# Mutating a nanobody against a mycobacterial STAS domain

A glutamate stands out on a loop beside the arginine-rich strands of the target, a STAS domain-containing protein from Mycobacteriaceae. The starting nanobody meets it with CDR1 and CDR2, while CDR3 pairs backbone to backbone with a target strand. All structures and binding effects here are computed, and none is measured.

Target: MTVTSIRSRSADRRRFSIGSTALRVDSRTRGRGRTAHTTVSVSGDIDTVNAAEFAATVRDAACGCSGLVLDLTEVDFMAVDGMSALHAINAQVLRGGVEWCVVASPAVARVLGLCDPEGLIPSARIASLRGAEIA

Starting nanobody: EVQLVESGGGLVQPGGSLRLSCAASGFPVSDDIMSWVRQAPGKGLEWIGRINTRGDTKYNPSLQSLVTISRDNSKNTLYLQMNSLRAEDTATYYCARSTILEFVLVIYWGQGTTVTVSS

Computed backbone of the complex, before any changes:
Amino acid sequence: MTVTSIRSRSADRRRFSIGSTALRVDSRTRGRGRTAHTTVSVSGDIDTVNAAEFAATVRDAACGCSGLVLDLTEVDFMAVDGMSALHAINAQVLRGGVEWCVVASPAVARVLGLCDPEGLIPSARIASLRGAEIA
Amino acid sequence: EVQLVESGGGLVQPGGSLRLSCAASGFPVSDDIMSWVRQAPGKGLEWIGRINTRGDTKYNPSLQSLVTISRDNSKNTLYLQMNSLRAEDTATYYCARSTILEFVLVIYWGQGTTVTVSS
């Protein structure tokens, strides 16, 4: 079994544009094979027009990995259709045994708090550090 | 080692302007989302704004006419320009770096610089 260095920011970097809306989706994968972790970073607004394609793009990026991070920290608006997209993603990753989490912006966190009070959509843990990082 | 050091705080009169600096080391400021946050005495944290890796800025709507975030990549420094300061802007101002390591959002904070707006 070969382990790819986890200090690598990306083994693959991919960029997607979705429709005519200002939604940008970037994908980075670290590791190889069954130990691969993929981060999908989204910037722009998730709205009624792009929610389904957003979900499909994330689901495609999750294929073949064991871990998925959906980074929504650059998403400053998410319509309720975005919740349907997140639930669709959750259903697929659960079926595939993929561990995942969402990293929410304040706007996304508010929607999650209102629309997913039971916490069915897993959220990333938050760690605060003061000017230092252990190597 | 990641370090964030804010500077430029001090006493300023109402109506004045002030530019705060955040000197970063251990990473390029252009690689991650960089934010300014403040905390008035006895209050919670208030988000001021951020600059992303592409250089796009976003601000707290209540502050957007009074503040400007910029960065100088050659000096690895983040800036916060504040104008038309009022007593309610008295706070400790922090810069913050947000990065994702595995399934954890890691937020690195500076020590803060204090701004006091008083006659």

Numbering is sequential along each chain, not an antibody scheme. Every mutation is in the nanobody, and each mutant is made from and compared with the working design, the best so far.

## Asparagine in place of Asp31, arginine in place of Lys58

Asp31 in CDR1 and Lys58 in CDR2 form salt bridges with target Arg9 and Asp76, respectively. The mutant ranks lower and is set aside. It has no reliable pose; losing the aspartate's charge may matter, but either mutation could be responsible.

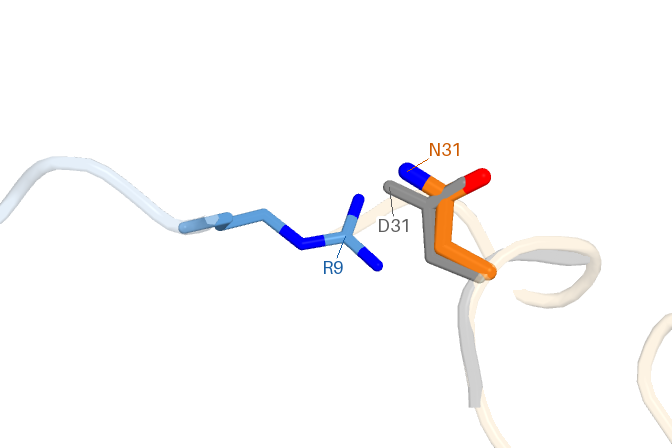
Asparagine (new, orange) in place of Asp31 (old, gray), overlaid on the earlier pose, with target Arg9 (blue). In every panel, a dashed line is a polar contact in that particular model; the discussion ignores those that don't recur across predictions.

## Lysine in place of Tyr108

Tyr108 in CDR3 rests against target Leu129. Lysine is predicted to destabilize the complex and is dropped. Its placement is uncertain, but a charged side chain probably suits leucine less than a ring does.

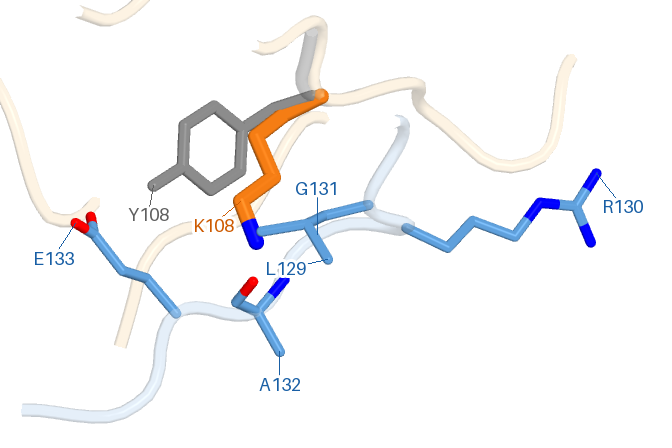
Lysine in place of Tyr108, overlaid on the earlier pose, with target Leu129 through Glu133.

## Glycine in place of Glu102

Glu102 in CDR3 has no lasting target contact. This mutant ranks higher and becomes the working design. Glycine only grazes target His37 and Val69, while nanobody Arg54 gains a salt bridge to target Glu74. Shedding an unpaired charge or freeing the backbone may help the loop settle.

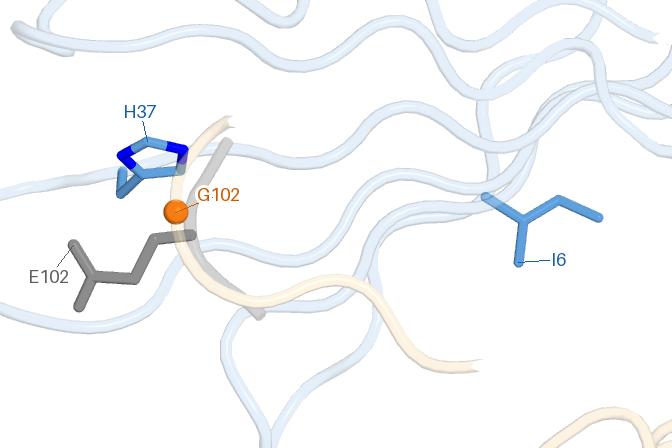
Glycine in place of Glu102, with target Ile6 and His37.

## Tyrosine in place of Val106, valine in place of Tyr108

Both original CDR3 residues lean on target Leu129. The ranking is essentially unchanged, and neither mutation is kept. Tyr106 touches target Ala127, Leu129 and Ile134, and Val108 meets Gly131 and Ile134, so moving the ring may simply redistribute the packing.

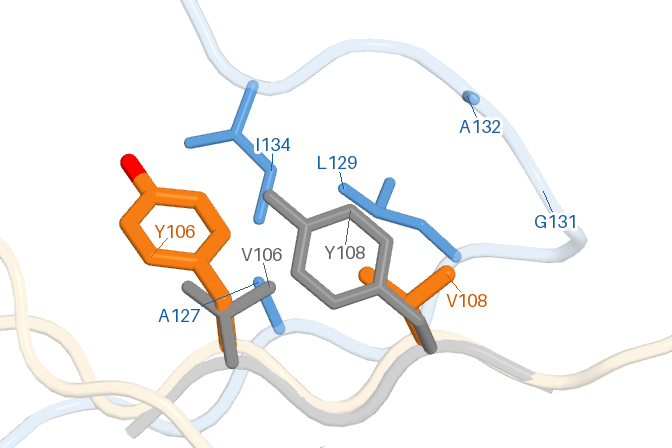
Tyrosine in place of Val106 and valine in place of Tyr108, with target Ala127, Leu129, Gly131 and Ile134.

## Isoleucine in place of Gly102, glutamate in place of Val104

In CDR3, Gly102 brushes target His37 and Val69, and Val104 lies against target Arg125. The pair ranks far lower and is discarded. No dependable pose emerges. Isoleucine may crowd the loop, or glutamate may fit poorly despite the nearby arginine.

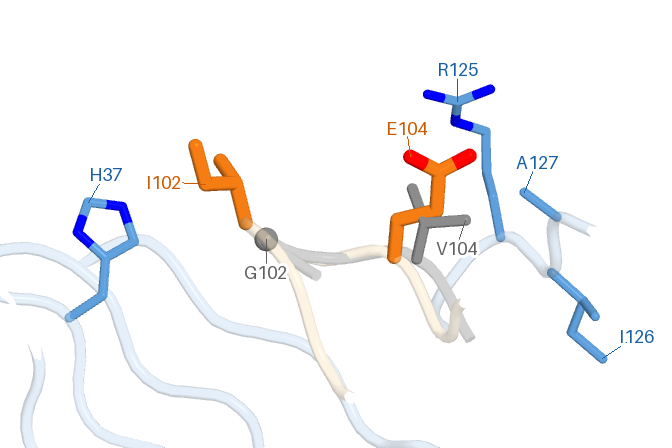
Isoleucine in place of Gly102 and glutamate in place of Val104, with target His37 and Arg125 through Ala127.

## Aspartate in place of Arg50, isoleucine in place of Leu105

Arg50 in CDR2 forms a salt bridge with target Glu74. Leu105 in CDR3 contacts target Val103 and Ile126, and its backbone pairs with target Arg125 and Ala127. Predicted to destabilize the complex greatly, the mutations are dropped. The pose is unresolved, but aspartate could repel Glu74, and isoleucine's earlier branching could disturb packing.

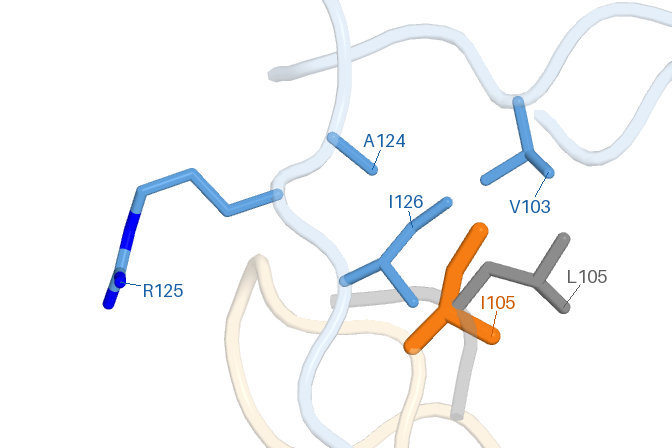
Isoleucine in place of Leu105, with target Val103 and Ala124 through Ile126.

## Serine in place of Arg54, arginine in place of Lys58

Arg54 in CDR2 bridges to target Glu74 but also presses against the like-charged target Arg24; Lys58 pairs with target Asp76. The mutant ranks lower and is not kept. Arg58 preserves the salt bridge, whereas Ser54 has no steady contact. That suggests serine is too small, although Arg58 is never tested alone.

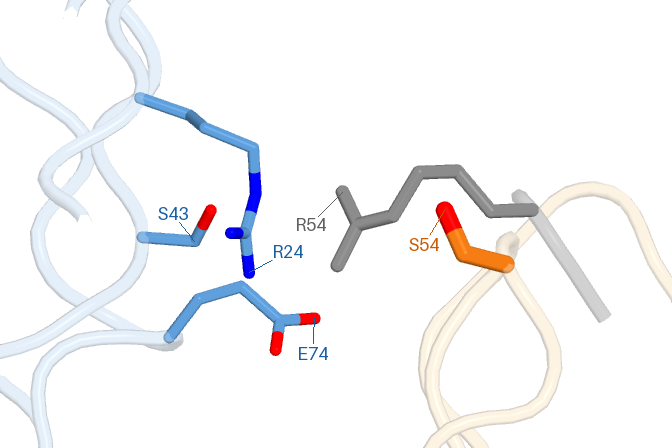
Serine in place of Arg54, with target Arg24, Ser43 and Glu74.

## Tyrosine in place of Arg54

Arg54 again starts out touching target Arg24 and Glu74. Tyrosine is predicted to stabilize the complex greatly and joins the working design. It lies against target Arg15 and Arg24, which gain a hydrogen bond from nanobody Thr53 and a salt bridge from nanobody Asp56, respectively. Nanobody Asn52 and Trp109 lose some packing. The ring probably offers the arginines a broad surface without charge repulsion.

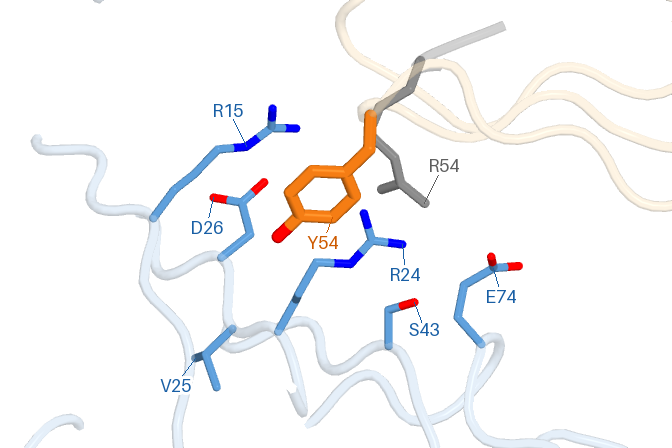
Tyrosine in place of Arg54, with target Arg15, Arg24 and Glu74.

## Isoleucine in place of Val29

Val29 in CDR1 makes no persistent target contact. The mutant ranks about level, so valine stays. Isoleucine finds no partner either, which likely explains the tie.

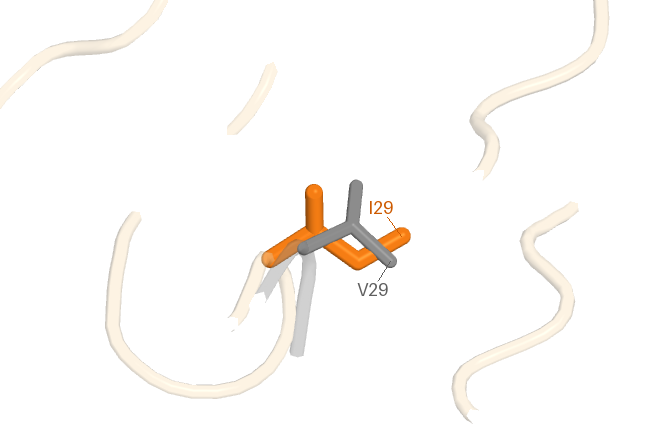
Isoleucine in place of Val29, with no target residue near enough to show.

## Leucine in place of Ile33, valine in place of Ile107

Ile33 in CDR1 touches target Glu74, and Ile107 in CDR3 makes backbone hydrogen bonds with target Ala127 and Leu129. The mutant ranks lower, so both isoleucines remain. Those contacts persist, and nanobody Gln111 adds a hydrogen bond to target Arg130, leaving the decline unexplained.

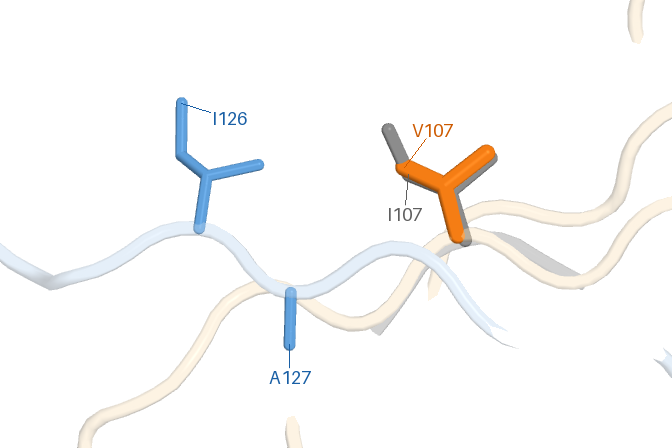
Valine in place of Ile107, with target Ile126 and Ala127.

## Glutamine in place of Ser98, threonine in place of Val104

In CDR3, Ser98 lacks a steady target partner, while Val104 sits against target Arg125 and Ile126. Together the mutations are predicted to stabilize the complex, and both are carried forward. Gln98 hydrogen-bonds to target Thr73, and Thr104 extends its packing to target Ala127. Glutamine's reach, threonine's fit or both may contribute.

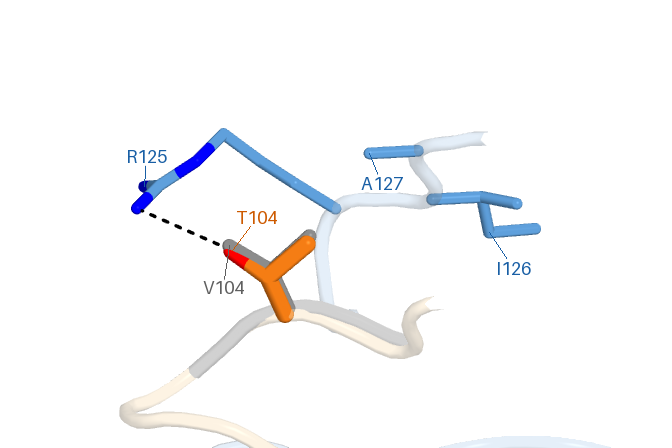
Threonine in place of Val104, with target Arg125, Ile126 and Ala127.

## Threonine in place of Pro28

Pro28 in CDR1 has no consistent target contact. The ranking holds about steady, and proline is retained. Threonine also finds no partner. Nanobody Asp31 loses a salt bridge to target Arg28, apparently at little cost.

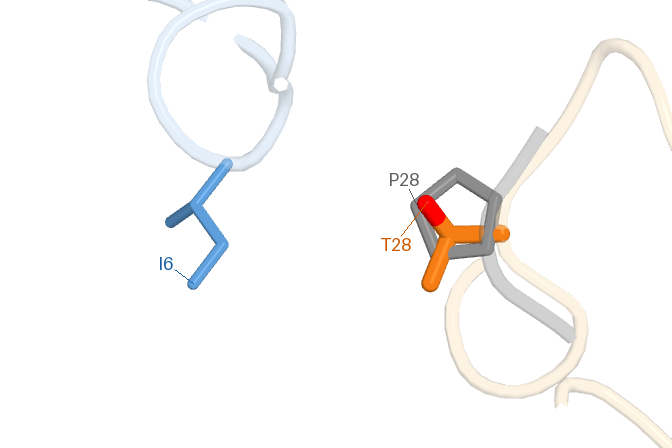
Threonine in place of Pro28, with target Ile6.

## Proline in place of Asp56, leucine in place of Ile100

Asp56 in CDR2 pairs with target Arg24, and Ile100 in CDR3 nestles against target Thr39 and Val69. This mutant ranks far lower and is discarded. It cannot be placed with confidence. Proline removes a charge and constrains the backbone, while leucine reshapes a nonpolar contact; either could be costly.

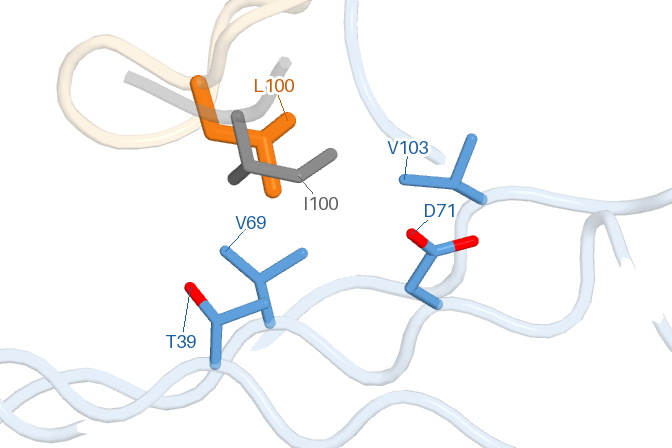
Leucine in place of Ile100, with target Thr39, Val69, Asp71 and Val103.

## Tyrosine in place of Arg50, leucine in place of Tyr54

Arg50 bridges to target Glu74, and Tyr54 covers target Arg15 and Arg24. The mutations are predicted to destabilize the complex sharply and are dropped. Tyr50 touches and hydrogen-bonds to Glu74, and Leu54 still meets both arginines. Among other shifts, nanobody Thr53 switches its hydrogen bond from target Arg15 to Asp26. Losing the charge pair, the ring at position 54 or both may explain the fall.

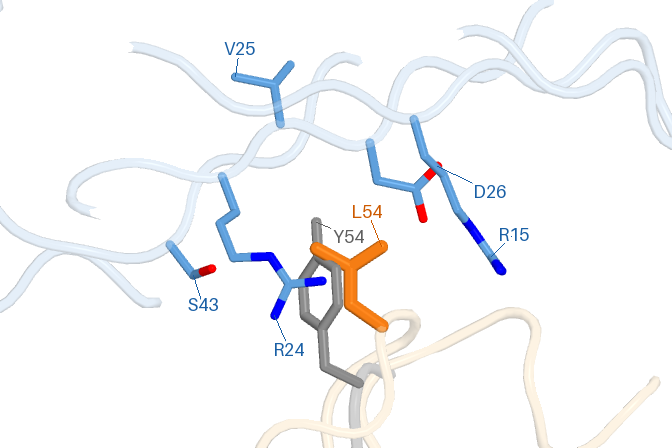
Leucine in place of Tyr54, with target Arg15, Arg24 and Asp26.

## Arginine in place of Ile33, valine in place of Thr104

Ile33 contacts target Glu74, and Thr104 lies along target Arg125 through Ala127. The mutant ranks far lower, leaving the working design unchanged. Arg33 forms a salt bridge with Glu74, and Val104 keeps threonine's partners. Nanobody Asp32 gains a bridge to target Arg28, while Asp31 loses one to target Arg13. A second arginine might compete with nanobody Arg50, but its effect is not isolated.

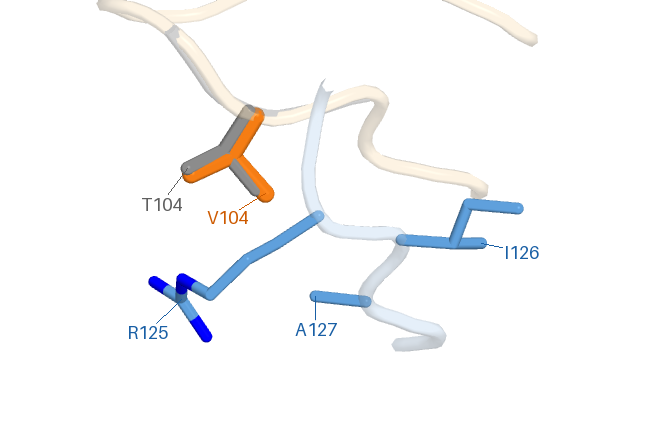
Valine in place of Thr104, with target Arg125, Ile126 and Ala127.

## The resulting design

The best design carries tyrosine in place of Arg54, glutamine in place of Ser98, glycine in place of Glu102 and threonine in place of Val104. It ranks far higher than the start, with a confidently predicted interface.

Final nanobody: EVQLVESGGGLVQPGGSLRLSCAASGFPVSDDIMSWVRQAPGKGLEWIGRINTYGDTKYNPSLQSLVTISRDNSKNTLYLQMNSLRAEDTATYYCARQTILGFTLVIYWGQGTTVTVSS

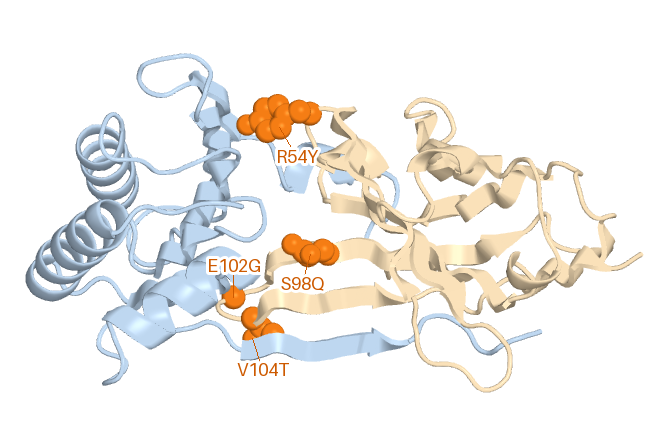
The final complex, with the target pale blue, the nanobody pale orange and the mutated side chains as orange spheres.

## What this target wants

The predictions favor a nanobody whose Phe103, Leu105, Ile107 and framework Trp109 pair with the target backbone between Arg125 and Gly131. Nonpolar Ile100, Phe103 and Leu105 cover the patch around target Val69 and Val103. Nearby, the preferred nanobody has glycine at 102, glutamine at 98 together with threonine at 104, and a tyrosine at 106 or 108 against target Leu129.

In CDR2, the clearest predicted gain is a neutral aromatic at 54, facing target Arg15 and Arg24. Complementary charges surround it: nanobody Arg50, Lys58 and Asp56 meet target Glu74, Asp76 and Arg24, and nanobody Asp31 meets target Arg13 and Arg28.

The predictions disfavor arginine at 54 relative to tyrosine, lysine at 108 and glutamate at 102. Replacing nanobody Ile33, Arg50, Asp56, Ile100 or Leu105 also looks risky, even with a similar side chain, though that evidence comes only from paired mutations.